The target is a DUF7344 domain-containing protein from Halobacteriales.

Target sequence: MDIETTFDMLSSSVRRTIIAVLHETDSIERQQLTATLALLETEGGDEDLVRQTRRRLRVSLHHNHLPRLADGDLITYDDETVSATSELDEIAQNVPLPNVDVQIAAISP

Starting nanobody, numbered sequentially along the chain: DVQLVESGGGLVQPGGSLRLSCAASGRTFSDLSYGWFRQAPGKEREFVVAIYTDGITADAVSLEGRFTISRDNAKNTVYLQINSLRPEDTAVYYCASKYEKWDDDTYTYRKEMYWGQGTLVTVSS

The two are predicted to dock like this:
Amino acid sequence: MDIETTFDMLSSSVRRTIIAVLHETDSIERQQLTATLALLETEGGDEDLVRQTRRRLRVSLHHNHLPRLADGDLITYDDETVSATSELDEIAQNVPLPNVDVQIAAISP
Amino acid sequence: DVQLVESGGGLVQPGGSLRLSCAASGRTFSDLSYGWFRQAPGKEREFVVAIYTDGITADAVSLEGRFTISRDNAKNTVYLQINSLRPEDTAVYYCASKYEKWDDDTYTYRKEMYWGQGTLVTVSS
């Protein structure tokens, strides 16, 4: 089971991006995480595309990505907050991760 | 329903190089992610490298970049290039593949993992 964690968790571009965000922030509100991922996925696309992407990501984070990351011991989370574990920081070294600093700053008005 | 057959293992001298092959069949090659794992005598199996469906690769940092994965979609084959071989690289090397699918409409997730039988690499001192 542990031998597969790196292989399993890094297979999704969304999960790689979540790892990158949490590696920088350590913790983040779920709404802010969703917004950040939508901005990164759309690469500064128009406002309607960003909103549609946020709605889709909220669903897939709830049903797929957050449970899988938690099962791999990379995060803990509740209804409001997602937090990195030390395992997340280790796995972040295994793959090229996107630069998320600019997008995090952009959504902190 | 995926079969993986590793080849290319053998006896090599320290400092040498070796390329392992993993022939895949049974499912569309480009729909799968691939990885290499290894198990040294008396040790647990460990992750070496992976290549994903979007072309991104991941590798174990402890291996210092000496291990490179690549894929050839025309031949349905995945490769592991091992450089600067050391005696501690002696292990059985396993190819693995994963199919996974998330369906946004039905909220269903499916994962299938497949393993080869392994090929032995011996680095003699």

Every structure and effect on binding described here is a computed prediction, presumably a reasonable guess, and none has been measured.

The first round makes two swaps in the binder, S to G at position 33 in CDR1 and K to N at position 111 in CDR3. S33 rests against target F7, and K111 forms a salt bridge with target D8. The variant ranks far worse than the start. G33 hardly reaches F7, and N111 keeps only a hydrogen bond to D8. Lost packing and a lost charge pair may both contribute.

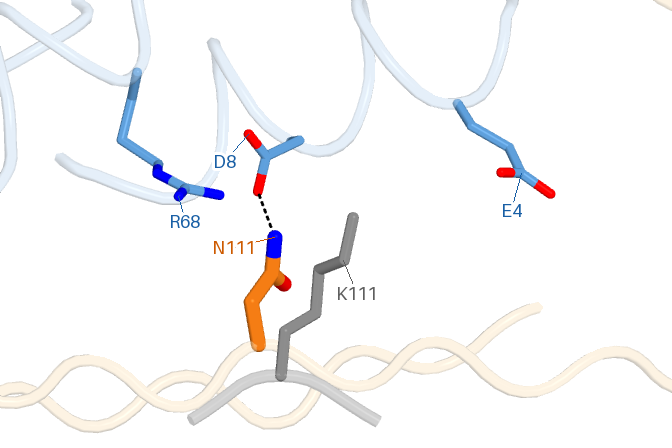
The K to N swap at position 111 near target E4, D8 and R68, with the old side chain in gray, the new one in orange and target residues in blue. Each close-up shows one of several predicted models, with close polar atoms joined by dashes; some don't hold up in repeat predictions, and the text doesn't count them.

With the start still the parent sequence, the next round tries I to Q at position 56 in CDR2 and W to N at position 102 in CDR3. I56 lies against target R16, while W102 covers target S60, H63 and N64. Computed binding goes down sharply. The binder cannot be placed reliably, so its contacts are unknown, though removing two hydrophobic side chains is a plausible cause.

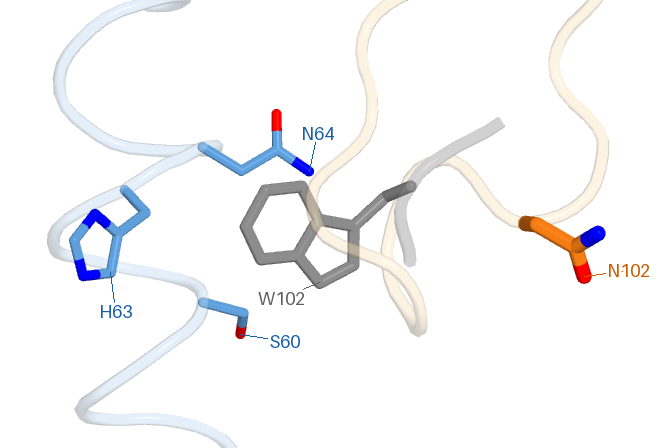
The W to N swap at position 102, laid onto the parent's pose beside target S60, H63 and N64.

Two CDR2 swaps follow, Y to G at position 52 and T to S at position 57. Y52 hydrogen-bonds to the backbone of target T6 and F7 and contacts F7, L10 and S11, while T57 grazes target N94, V95 and P96. This design ranks far better and becomes the parent sequence. The pose shifts, leaving G52 just within reach of target S11, and S57 of target R16. Binder F47 gains target L10, binder A50 meets S11, and binder D54 trades its salt bridge with R16 for a hydrogen bond to target S13. The tyrosine, despite its contacts, may have kept the binder from seating well, although neither swap is tested alone.

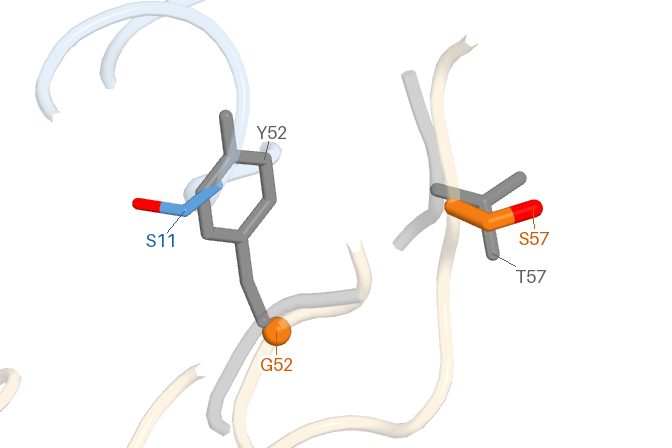
The swaps Y to G at position 52 and T to S at position 57, with target S11 and the old binder laid onto the new pose.

On this background come I to D at position 56 and W to L at position 102. I56 now touches target S13, and W102 spans target V59, S60, H63 and N64. Computed binding goes up, and both swaps join the parent sequence. D56 keeps the S13 contact and adds a salt bridge with target R16, while L102 still lies against H63 and N64. The charge pair may help, or leucine may fit this patch more easily than tryptophan while remaining hydrophobic, unlike the earlier asparagine.

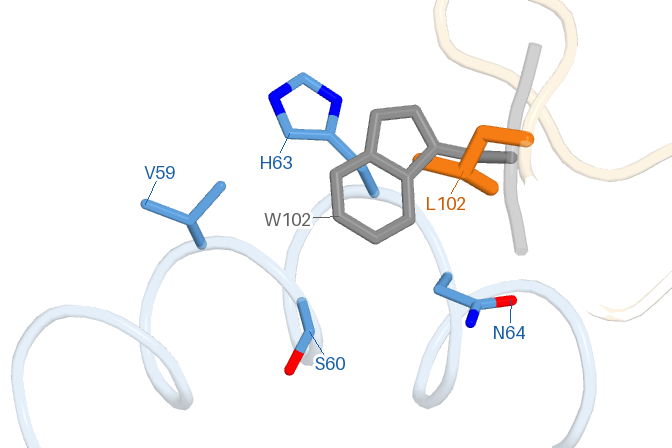
The W to L swap at position 102, with target V59, S60, H63 and N64.

The next round pairs G to N at position 52 with M to N at position 113 in CDR3. G52 only brushes target S11, whereas M113 packs against target E4 and F7. The pair is predicted to weaken binding greatly. N52 makes only glancing contacts, binder D54 loses its hydrogen bond to target S13, and N113 keeps E4 but loses F7. A short polar amide is probably a poor substitute for methionine beside an aromatic ring.

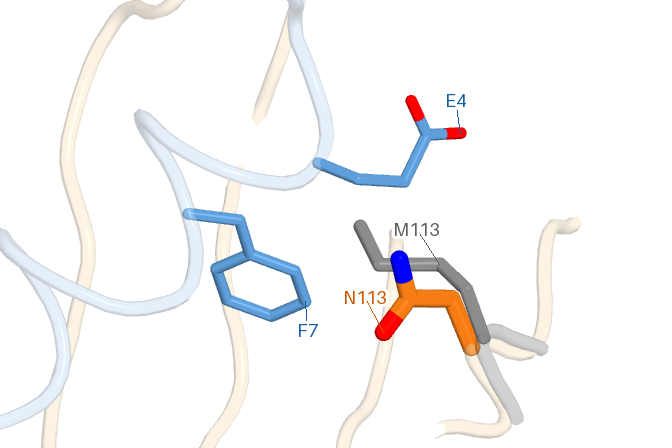
The M to N swap at position 113, beside target E4 and F7.

Another round combines G to T at position 52, near target S11, with E to S at position 100 in CDR3. E100 has a salt bridge with target R15, a hydrogen bond to target N64 and a backbone hydrogen bond with target R68. The result ranks worse than the parent sequence. T52 packs against target S11 and S12, but S100 manages only a backbone hydrogen bond with N64. Losing the charge pair may outweigh the added packing.

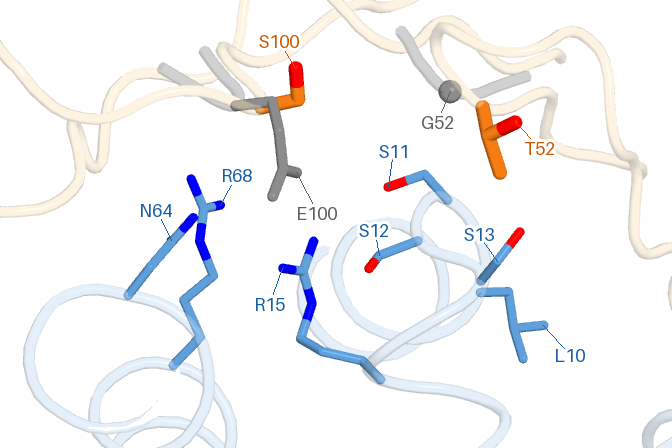
The swaps E to S at position 100 and G to T at position 52, with target residues including S11, S12, R15 and N64.

Next are S to N at position 57 and Y to K at position 109 in CDR3. S57 skims target R16, while Y109 lies across target P67, R68 and D71 and hydrogen-bonds to D71. This variant is expected to be a weaker binder. Neither new residue holds a lasting contact. Lysine could in principle pair with D71, but it seems unable to replace the broad surface of the ring.

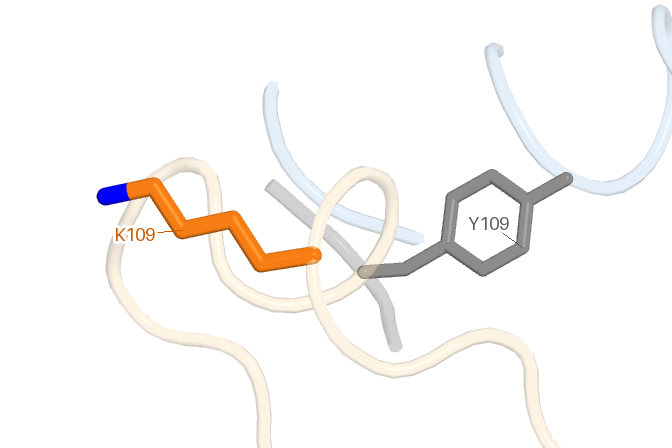
The Y to K swap at position 109, with the old binder laid onto the new pose.

The following round makes G to R at position 35 in CDR1 and A to E at position 58 in CDR2. G35 lightly touches target F7, and A58 sits against target R16. The change is computed to be highly unfavorable. The binder adopts a different pose, in which both new residues hydrogen-bond to target H63 and binder E58 forms a salt bridge with target R58. There is probably no room for arginine near F7 in the parent's arrangement.

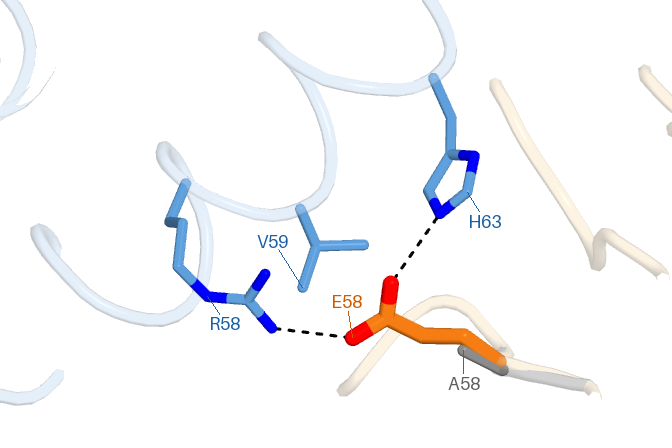
The A to E swap at position 58 near target R58, V59 and H63, with the old binder laid onto the new pose.

Tyrosine then enters at two sites, G to Y at position 52 and E to Y at position 100. The glycine sits close to target S11, and the glutamate engages target R15, N64 and R68. The design ranks far worse. No dependable pose emerges, so crowding at 52 and loss of charge at 100 are only suspected causes.

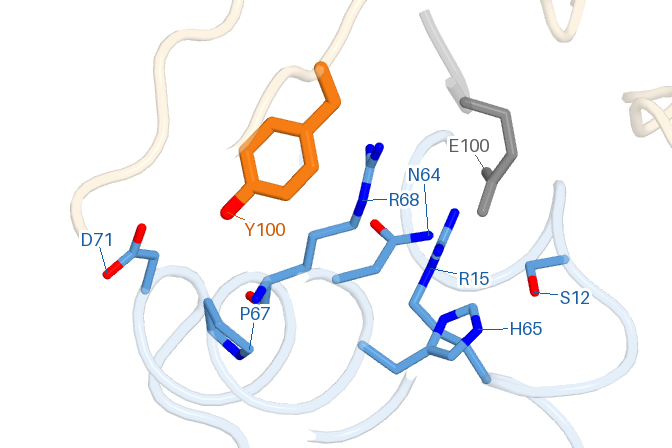
The E to Y swap at position 100, laid onto the parent's pose among target residues including R15, N64 and R68.

The next swaps are S to W at position 57 and A to F at position 96 in CDR3. The old residues make only faint contact, with target R16 and F7 respectively. Computed binding goes down. W57 still scarcely meets R16, and F96 packs against F7, but hydrogen bonds are lost between binder D54 and target S13 and between binder E100 and target R68. Added bulk may nudge the binder away from these polar partners.

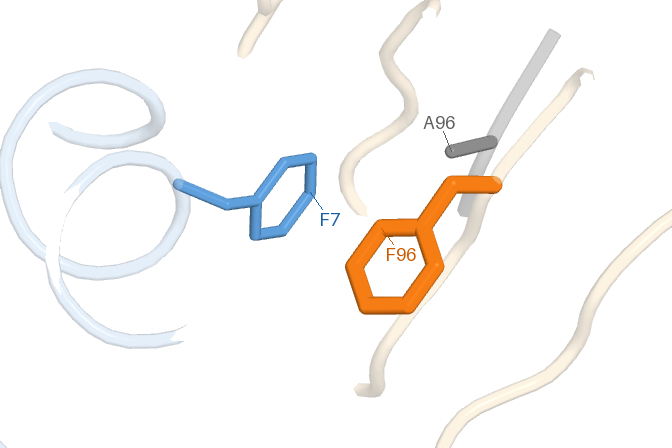
The A to F swap at position 96, beside target F7.

A to F at position 96 is also tried with D to N at position 54 in CDR2. In the parent sequence, A96 grazes target F7 and D54 hydrogen-bonds to target S13. This combination is expected to be a much weaker binder. F96 reaches target E4 and F7, but N54 has no stable partner, and binder L102 comes off target H63 and N64. Again, filling the space near F7 appears to cost contacts elsewhere, and removing the aspartate may add to the loss.

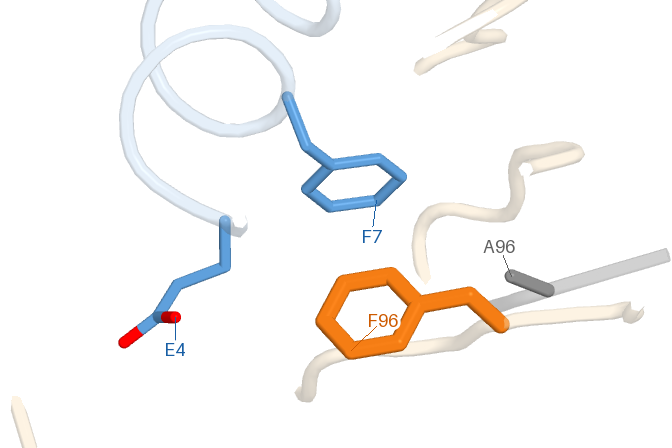
The A to F swap at position 96, with target E4 and F7.

Within CDR2, a round makes D to P at position 56 and A to M at position 58. D56 touches target S13 and forms a salt bridge with target R16, which A58 also contacts. Computed binding is essentially unchanged, and the parent sequence is kept. Neither new side chain engages the target steadily, but binder G52 gains a backbone-to-backbone hydrogen bond with target S11, and binder V61 meets target L10. The R16 salt bridge therefore looks dispensable, or at least replaceable.

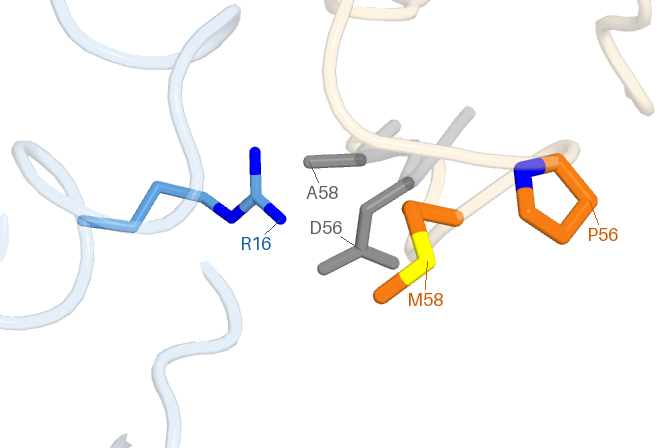
The swaps D to P at position 56 and A to M at position 58, with target R16 and the old binder laid onto the new pose.

Then come S to L at position 33 and M to D at position 113. S33 brushes target F7 and S11, and M113 rests on target E4 and F7. Together they are predicted to weaken binding severely. L33 packs against F7 and S11, but D113 gives up the methionine's contacts and puts a negative charge near E4, which binder W115 also stops touching. Repulsion and lost packing at 113 are the likely costs.

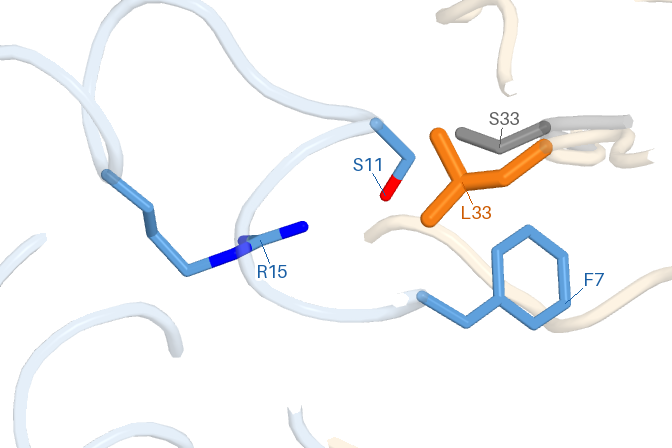
The S to L swap at position 33, with target F7, S11 and R15.

A round in CDR3 makes A to L at position 96 and Y to T at position 107. A96 is at the edge of target F7, while Y107 packs against target H63 and shares a backbone hydrogen bond with it. The variant ranks worse. L96 contacts F7 as binder F37 loses it, and T107 hardly reaches H63. The leucine may simply displace an existing contact, while threonine seems too short to stand in for the ring.

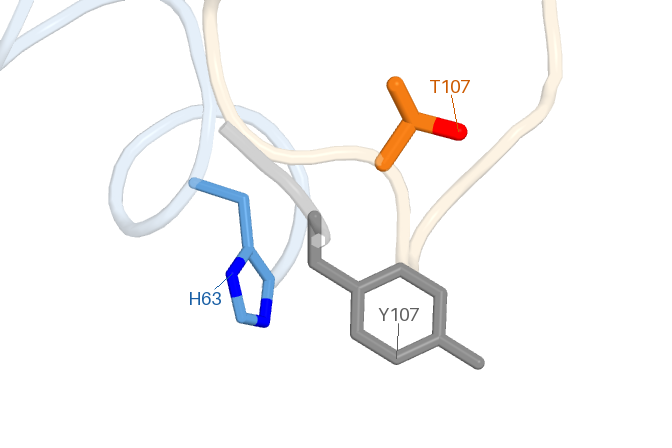
The Y to T swap at position 107, beside target H63.

The next pair is G to M at position 52 and K to E at position 98 in CDR3. G52 lies near target S11. K98 packs against target F7 and D8 and forms a salt bridge with D8, though it also sits near the positive target R68. Computed binding goes down steeply. The prediction gives no trustworthy pose to explain this, but glutamate would be expected to repel D8, and methionine may crowd position 52.

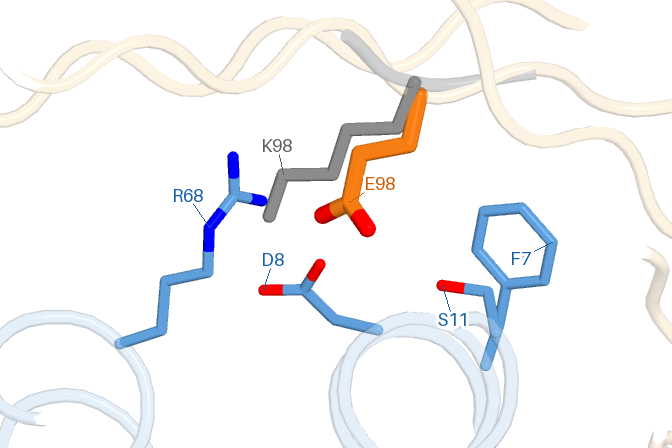
The K to E swap at position 98, laid onto the parent's pose with target F7, D8, S11 and R68.

Another round tests E to D at position 100 and L to I at position 102. E100 bonds with target R15, N64 and R68, and L102 lies against target H63 and N64. These swaps are computed to be strongly unfavorable. D100 forms salt bridges with both R15 and R68 and still bonds to N64, though the backbone bond with R68 is gone, and I102 touches only H63. Side-chain length and branching may matter, but the contacts do not explain so large a drop.

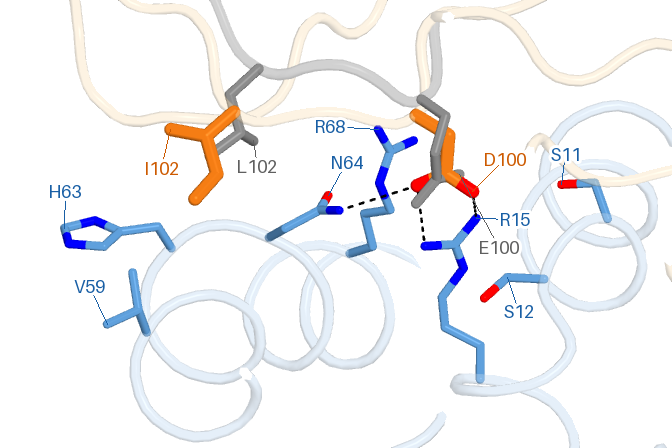
The swaps E to D at position 100 and L to I at position 102, with target residues including R15, H63, N64 and R68.

L to H at position 102 is then combined with Y to D at position 109. The leucine contacts target H63 and N64, and the tyrosine covers target P67, R68 and D71. The design ranks far worse than the parent sequence. Neither replacement stays in contact with the target. Both sites probably need nonpolar surface, and aspartate may also be repelled by D71.

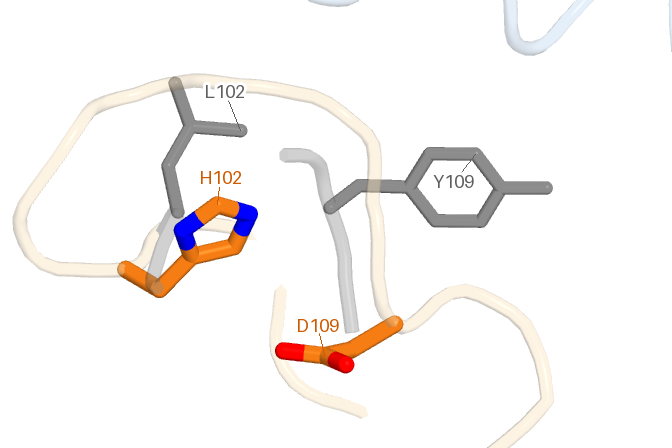
The swaps Y to D at position 109 and L to H at position 102, with the old binder laid onto the new pose.

A further round makes E to Q at position 100 and M to F at position 113. E100 pairs with target R15 and bonds to target N64 and R68, while M113 lies on target E4 and F7. The swaps are predicted to weaken binding. Q100 hydrogen-bonds to target D8 and R15 but cannot form a salt bridge. F113 keeps both of the methionine's partners, yet binder F47 loses target T6 and F7, and binder K98 loses its salt bridge with D8. Either the missing charge or the rigid ring could be responsible.

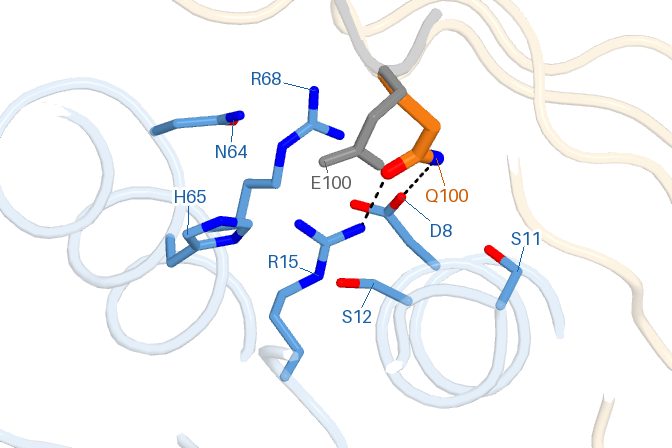
The E to Q swap at position 100, with target residues including D8, R15, N64 and R68.

The best design overall comes from the fourth round and carries Y to G at position 52, I to D at position 56, T to S at position 57 and W to L at position 102. It ranks far better than the start, and its interface is predicted with confidence.

Final sequence: DVQLVESGGGLVQPGGSLRLSCAASGRTFSDLSYGWFRQAPGKEREFVVAIGTDGDSADAVSLEGRFTISRDNAKNTVYLQINSLRPEDTAVYYCASKYEKLDDDTYTYRKEMYWGQGTLVTVSS

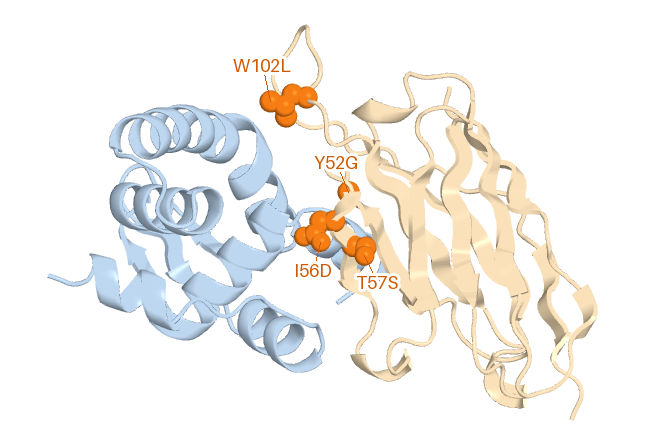
The whole final complex, with the target in pale blue, the binder in pale orange and the side chains that differ from the start as orange spheres.

The predictions favor a binder that surrounds target F7 and its helix with nonpolar surface, supplied here by framework F37 and F47, A50 in CDR2 and a flexible M113 in CDR3. Beside that patch they favor complementary charges, with lysine at binder position 98 for target D8 and glutamate at 100 for target R15. Along the target stretch from H63 to D71, they favor leucine at binder position 102 and tyrosines at 107 and 109. In CDR2 they prefer glycine at 52 and an aspartate at 54 that can hydrogen-bond to target S13, while 56 and 58 tolerate at least some change.

The predictions argue against larger side chains at binder positions 35, 52 and 96, acidic residues at 98, 109 and 113 facing the target's own acids, and polar replacements at 102. Because every swap comes paired with another, these preferences are inferred from patterns across rounds. An added contact often accompanies weaker computed binding, so the favored side chain is one that fits without disturbing the rest of the interface.